Side-chain replacements in a minibinder against a Bacillota DNA-deoxyinosine glycosylase

The surface that the binder covered on this Bacillota DNA-deoxyinosine glycosylase was made mostly of loops. It included a hydrophobic patch around a phenylalanine, several arginines, and a stretch rich in glycine, serine and aspartate. The binder was a helical miniprotein of 88 residues. All structures and outcomes described here were computed, and none was measured.

Target sequence: MKDVFGLKYGLPPVYSPECRVLILGSFPSVLSRGNFYYGNPRNRFWHMLGEIYGESVPADKEGRARFLLARKIALWDMVKECEIAGSSDSDLKNLTRENINDIPSLISGGAVEKILCNGGKSYSLYKKYFAGVISLPYFLMPSTSPANFAFDADKWRRALPDK

Starting binder sequence: MKEELLKKIKEVLKEKIEGLLEGDYYDDDSKKSFVKAIEKIGDAEYVKEILELAKKLEKKNLNKNAREFLEELIKETEKILEKIEKNQ

Modelled complex:
């Protein structure tokens, strides 16, 4: 039987220097870690992008990455690694700097002009570690998680680059 | 509609527990979101259906994260049900 606990690692970023917007989640789910960002079919992220841009988003990893980059959208998560031990209600609560992705290095020298935090955990981590050192505007976005029962894409539509 | 929200809550709860069993991390934001949605239901019989599902899931072979999530959700759902029944 596989050990599903222990130290787990996030995904590499989707990025090019031409990206204008960086979207940050907190840490990828199990379905994402075995595949690609927002891999749970019930997560609204890919469907939402298709609706906003009026195009079907490919289902494969490479197609999704091309879709994002063509629209100058970069994608990463705040957490580089975390211990999933089942010890408390805050696996992502006792993080240290060593557990956090190097957002400043990723975007240095590029065209990113704003940060969109997908959900409250991403937003609070970004505020804690980077609001004092990155001068870009950053925004709390409605989580695309299926657990966000009151989801509305309007804020995303207004924040994402034009077609 | 309350009935459509009820169906979504039940489906997403099952998926959430499956994810925790497969190694998803535990987070307070998901729990808070479930609690808010259950409060919005506001119907004692629908809230009882959610409580029954959560208790059924609790009987499965759970890891620590799934057990903690369900125990806390059941506790909060019972509080919500008590409030509704007091006001009726």
């Amino acid at each position: 039987m596989k050990d599903v606990f222990g130290l787990k690692y996030g995904l590499p970023p989707v990025y090019s220097p031409e990206c204008r917007v960086l979207i940050l989640g907190s840490f990828p789910s199990v379905l994402s870690r075995g595949n690609f960002y927002y891999g749970n079919p019930r997560n609204r992220f890919w469907h939402m992008l298709g609706e906003i841009y009026g195009e079907s988003v490919p289902a494969d990893k490479e197609g999704r990455a091309r879709f994002l980059l063509a629209r100058k959208i970069a994608l990463w998560d705040m957490v580089k690694e975390c211990e999933i031990a089942g010890s408390s209600d805050s696996d992502l609560k006792n993080l240290t700097r060593e557990n956090i992705n190097d957002i400043p290095s990723l975007i240095s020298g590029g065209a990113v002009e704003k940060i969109l935090c997908n959900g409250g955990k991403s937003y609070s981590l970004y505020k804690k570690y980077f609001a004092g050192v990155i001068s870009l505007p950053y925004f709390l976005m409605p989580s695309t998680s299926p657990a966000n029962f009151a989801f509305d894409a309007d804020k995303w539509r207004r924040a994402l680059p034009d077609k | 509609m309350k009935e459509e929200l009820l169906k979504k809550i039940k489906e997403v709860l099952k998926e959430k527990i499956e994810g925790l069993l497969e190694g998803d991390y535990y987070d307070d934001d998901s729990k808070k979101s479930f609690v808010k949605a259950i409060e919005k239901i506001g119907d004692a019989e629908y809230v009882k259906e959610i409580l029954e599902l959560a208790k059924k899931l609790e009987k499965k072979n759970l890891n620590k994260n799934a057990r903690e999530f369900l125990e806390e959700l059941i506790k909060e759902t019972e509080k919500i049900l008590e409030k509704i029944e007091k006001n009726q």

In the starting model, binder residues L5, K8, I9 and V12 of helix 1 and F34 and A37 of helix 2 gathered around target F149, while binder E11 and E15 paired with target R42. In the loop between those helices, binder D24 lay against target S29 and V30, and binder Y25 sat among target F27, I84, D91 and L92. Binder N65, in helix 4, donated a hydrogen bond to target D91. Each design was made from the current lead, meaning the best sequence up to that point, and compared with it.

Design 1. With K8E applied in helix 1, binding to the target was predicted to be enhanced. The lysine had rested against target F149, and the glutamate kept that contact while adding a salt bridge to target R44. Putting a negative charge in place of a positive one near an arginine probably explained the gain, which came even though binder Y25 lost its hydrogen bond to the target F27 backbone and binder N63 drew back from target F5. This design became the current lead.

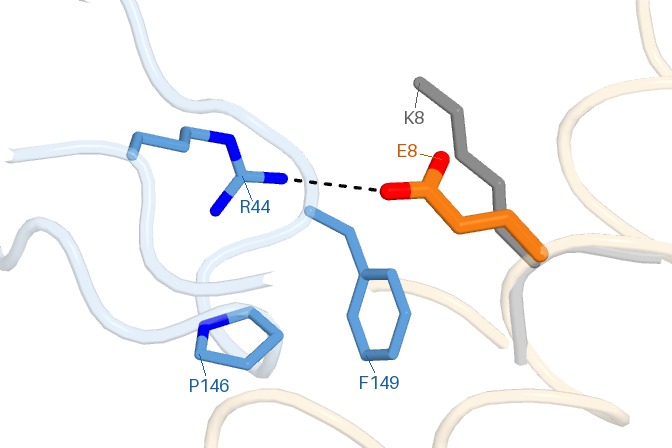
K8E with target R44, P146 and F149, showing the old side chain in gray, the new one in orange and the target residues in blue. The close-ups each come from a single predicted structure, whose polar contacts are dashed; the text follows the consensus of the predictions, so the two can differ.

Design 2. After the loop replacements Y26S and N63D, the binder was predicted to bind more loosely. Y26 had leaned on target S88 and made a backbone hydrogen bond to target D91, and N63 had only grazed target F5. Neither new residue held a lasting contact. Binder G23 and D24 also lost contacts with target R33 and V30, respectively, although binder D29 gained a hydrogen bond to the target G120 backbone. Removing the aromatic ring may have unsettled its loop, but the two replacements were not tested separately. Both were dropped.

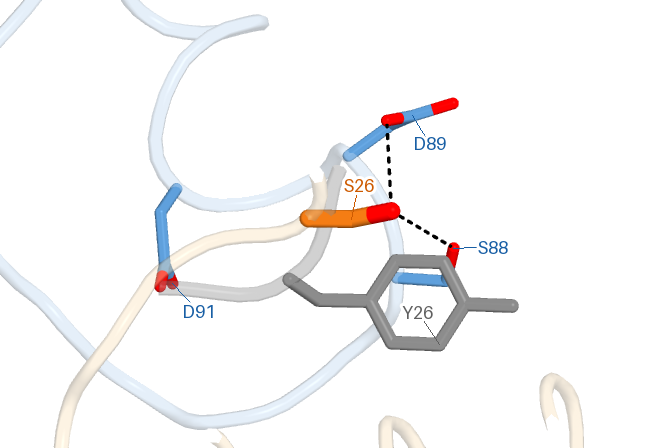
Y26S with target S88, D89 and D91.

Design 3. The interface after L5V, in helix 1, was predicted to be far less stable. The leucine had been part of the cluster around target F149, and with valine the binder could not be placed on the target with confidence. A shorter, beta-branched side chain has less reach and suits a helix less well, either of which may have mattered. L5 was retained.

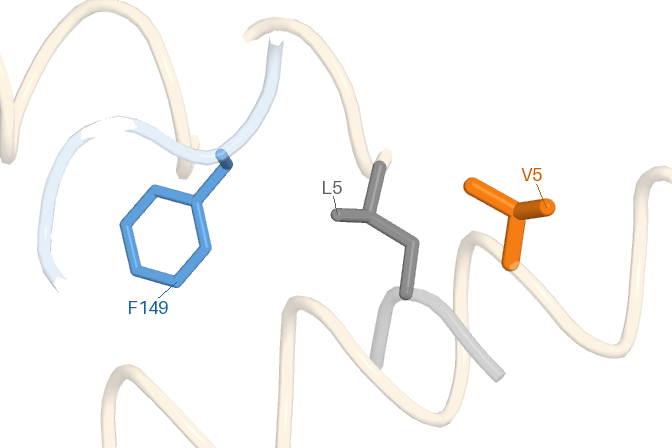
L5V, laid onto the earlier design's pose, with target F149.

Design 4. Grafting S33W onto helix 2 of the current lead greatly loosened its predicted grip. The serine had made only glancing contact with target A147 and F149. The tryptophan variant had no reliable bound arrangement, so its contacts could not be read. A reasonable inference was that an indole ring could not fit where the helix passed close to this target loop. The replacement was discarded.

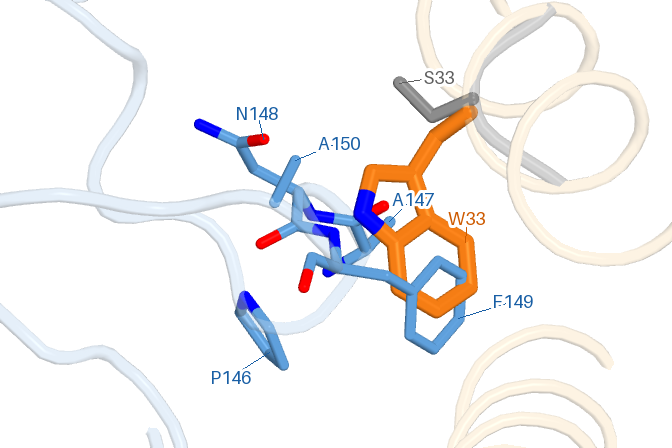
S33W, superimposed on the earlier design's pose, with target P146, A147, N148, F149 and A150.

Design 5. According to the model, L5I in helix 1 together with F34Y in helix 2 likely diminished binding. The isoleucine lost the contact that leucine had made with target F149, whereas the tyrosine stayed on F149 and also reached target A147. Elsewhere, binder Y25 and N65 gained hydrogen bonds to the target backbone, but binder E11 lost its salt bridge to target R42 and binder V12 left target A147. The result fitted the idea that position 5 tolerated beta-branching poorly, though F34Y could have contributed. Neither was kept.

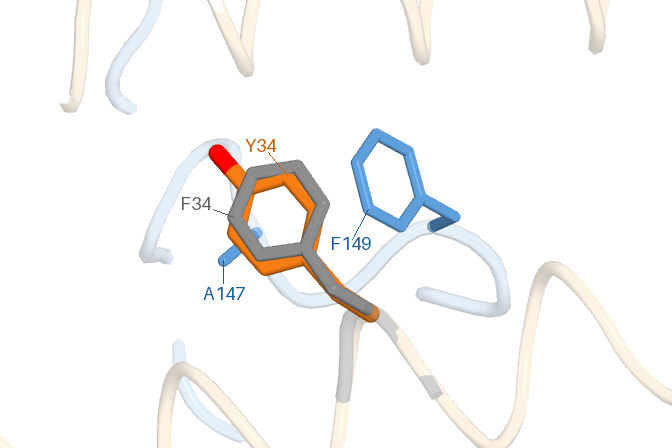
F34Y with target A147 and F149.

Design 6. With S30D applied in helix 2, binding was predicted to strengthen. The serine had hardly reached target A147, while the aspartate settled against it and formed a hydrogen bond with target S145. A carboxylate is a good acceptor for a serine hydroxyl, and this one may have seated the helix more closely, since binder D29 now bonded to the target G120 backbone and binder F34 met target A147. The salt bridge from binder E11 to target R42 was lost. S30D joined K8E in the current lead.

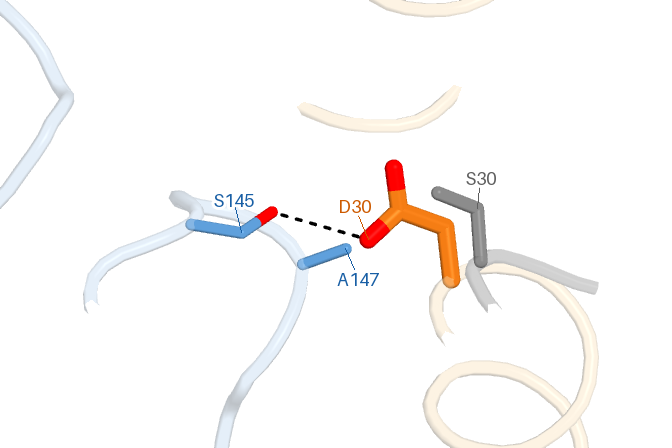
S30D with target S145 and A147.

Design 7. After D24E in the first loop and F34Y in helix 2, the binder was expected to bind much more loosely. The glutamate kept the aspartate's contacts with target S29 and V30, and the tyrosine kept the phenylalanine's with target A147 and F149. The only loss was the hydrogen bond from binder E15 to target N40, so the contacts did not account for so large a drop. F34Y had now appeared in two poorer designs, but never alone. The current lead was unchanged.

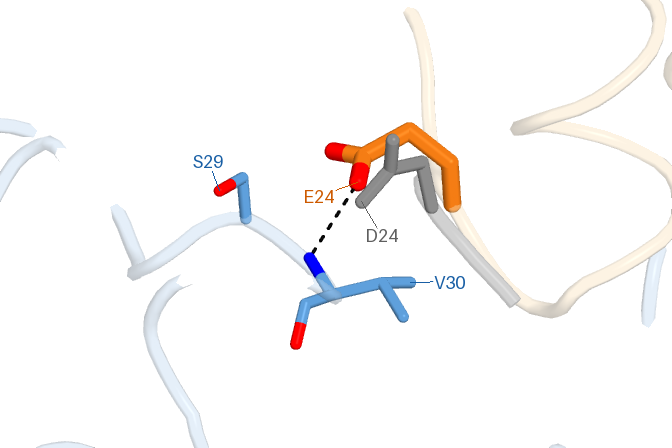
D24E with target S29 and V30.

Design 8. The modelled interface after E68H, in helix 4, was plausibly as stable as before. The glutamate had hydrogen-bonded to target S88 but lay near the like charge of target D89. The histidine simply rested on S88, so relief from repulsion may have offset the lost bond. E68 stayed.

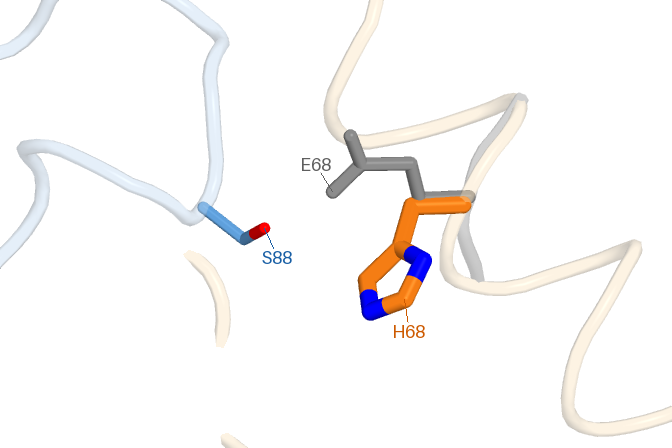
E68H with target S88.

Design 9. Grafting S33A in helix 2 and the loop replacement N63S onto the current lead improved its predicted grip. Both old residues had only brushed the target. The alanine now sat against target A147, and the new serine against target F5. Binder L21 also met target M1, binder Y25 met target I84, and the binder Y26 backbone bonded to target D91. Alanine favors helices and offers a small nonpolar face, which would suit this close approach, but the credit could not be divided between the replacements. Both were carried forward.

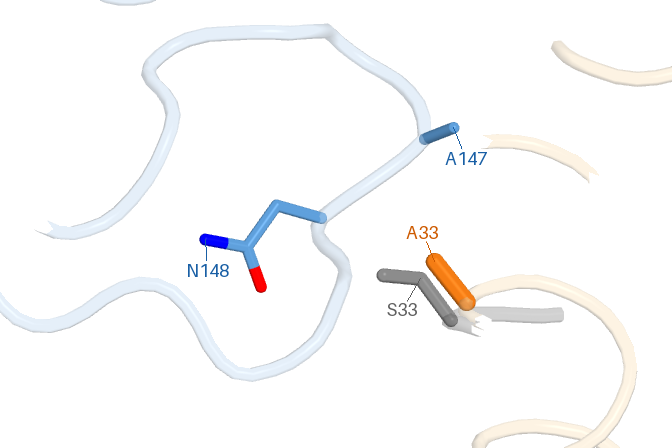
S33A with target A147 and N148.

Design 10. From what the model said, I9V and L21D, both in helix 1, likely weakened binding. The valine still touched target F149, and the aspartate traded leucine's contact with target M1 for a salt bridge to target K2. Binder K64 gained a contact with target G86, but binder Y25, Y26 and N65 lost their packing against target I84, D91 and S87, respectively. The new charge pair apparently did not make up for the looser fit or for the smaller side chain at position 9. Both replacements were set aside.

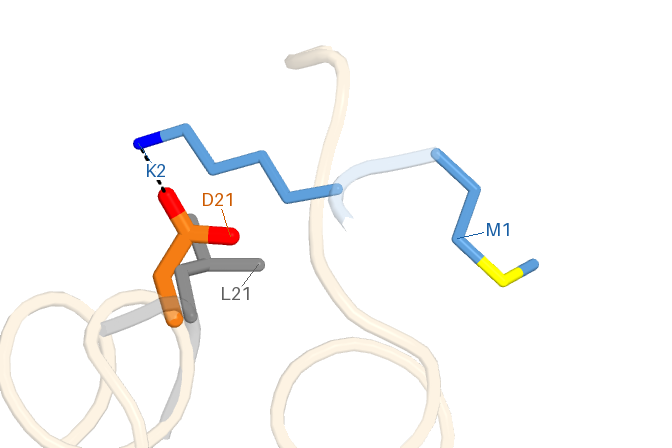
L21D with target M1 and K2.

Design 11. With E22K applied at the end of helix 1, binding was expected to be maintained. Glutamate and lysine alike only skimmed target V4 and V30, which probably explained why reversing the charge mattered so little. Binder L21 lost its contact with target M1 at no evident cost. The current lead kept E22.

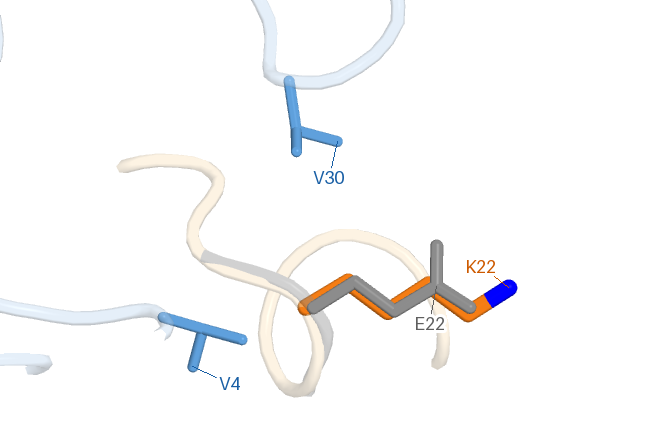
E22K with target V4 and V30.

Design 12. After A33G and A37L in helix 2, predicted binding was far looser. The glycine gave up most of alanine's contact with target A147, while the leucine remained on target F149. The whole binder shifted, gaining hydrogen bonds to target D89, S90 and K93 but separating binder L5, E8 and L21 from target F149, R44 and M1, respectively. The leucine may have crowded the cluster around F149, and the glycine may have weakened the helix. Both alanines were retained.

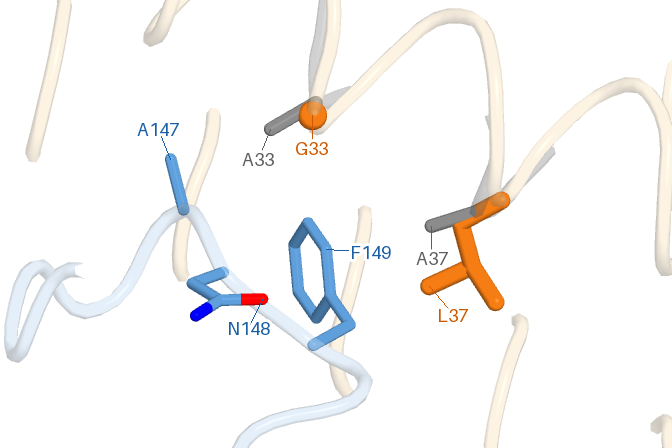
A33G and A37L with target A147, N148 and F149.

Design 13. The interface after F34L, in helix 2, was computed to be about as stable as before. The leucine held on to target A147 but no longer reached target F149. Binder V12 gained a contact with target A147, and binder E8 lost its salt bridge to target R44. An aromatic ring therefore seemed dispensable here, perhaps because other binder residues still surrounded F149. With no gain, F34 stayed.

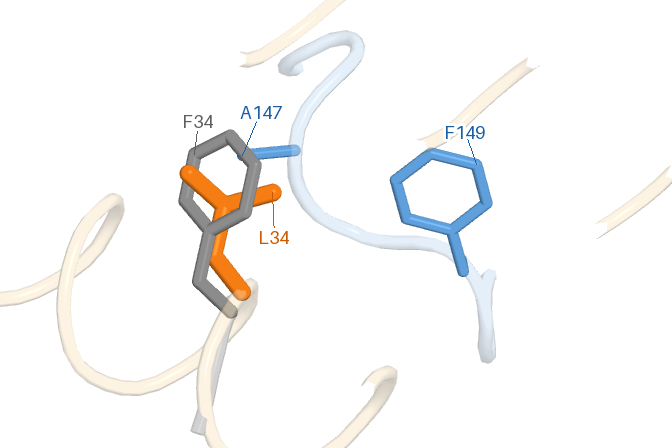
F34L with target A147 and F149.

Design 14. Grafting N65K onto helix 4 sharply loosened the current lead's predicted grip. The asparagine had nestled against target G86 and S87, with a backbone-to-backbone hydrogen bond to G86 and a further hydrogen bond to target D91. The lysine made no stable contact, and the binder moved, losing the bonds from its G23 to target R33 and its Y25 to target S26, along with its contact on target M1. Although lysine complements aspartate in charge, this spot seemed to need the short reach and geometry of the amide. N65 was kept.

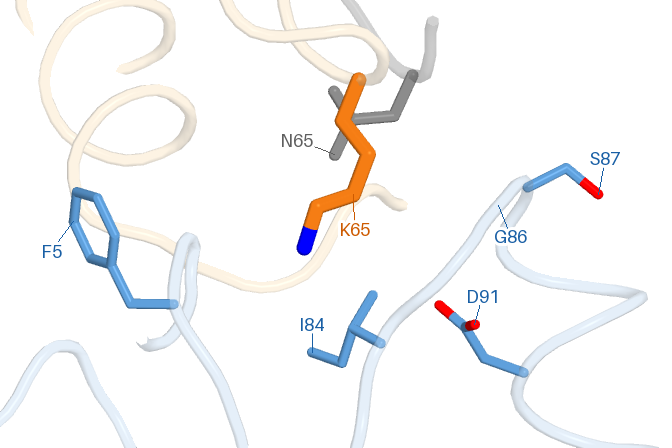
N65K with target F5, I84, G86, S87 and D91.

Design 15. The model indicated that the loop replacement L62Y likely diminished binding. The leucine had lightly touched target M1, and the tyrosine found no steady partner. Binder K64 gained a backbone hydrogen bond with target G86, while binder L21 and Y26 lost packing against target M1 and D91, respectively. The cost may have been indirect, with the larger ring disturbing the binder's own loop. The replacement was not adopted.

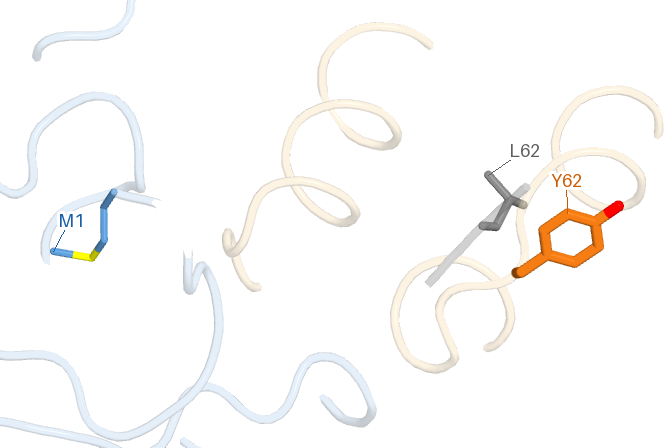
L62Y with target M1.

The best sequence overall was design 9, which carried K8E, S30D, S33A and N63S. It was predicted to bind far better than the starting binder, and its interface was modelled with confidence.

Final binder sequence: MKEELLKEIKEVLKEKIEGLLEGDYYDDDDKKAFVKAIEKIGDAEYVKEILELAKKLEKKNLSKNAREFLEELIKETEKILEKIEKNQ

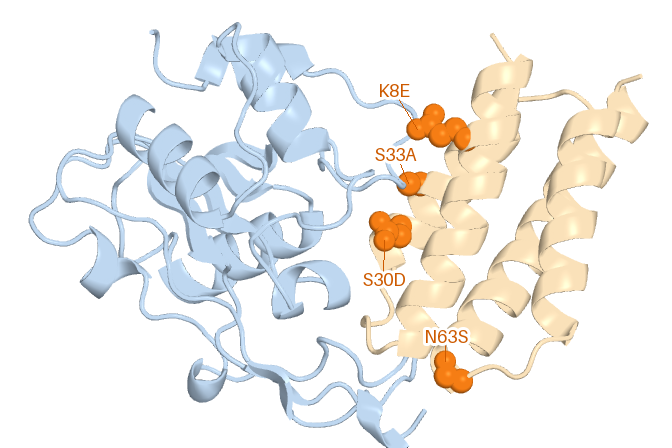
The whole final complex, with the target in pale blue, the binder in pale orange and the side chains that differ from the start as orange spheres.

The predictions favored a binder that enclosed target F149 and its neighbors P146 and A147 with nonpolar side chains at positions 5, 9, 12, 33, 34 and 37. Leucine was preferred at 5, either phenylalanine or leucine served at 34, and the best design had small alanines at 33 and 37. Around that patch, they favored acidic binder residues with specific partners: E8 for target R44, E11 and E15 for target R42, and D30 for target S145. The rest of the modelled interface relied on binder D24, the two tyrosines at 25 and 26, and the short amide of N65 against target G86, S87 and D91. Binder positions 22 and 68 tolerated the changes of charge that were tried.

The predictions argued against valine at binder position 5, great bulk at 33, tyrosine at 62 and lysine at 65. L5I, I9V, L21D, D24E, Y26S, A33G, F34Y, A37L and N63D were disfavored only as members of pairs, so their individual effects remained uncertain. A new salt bridge or hydrogen bond did not by itself ensure better predicted binding, and the favored designs added contacts while leaving the existing packing largely in place.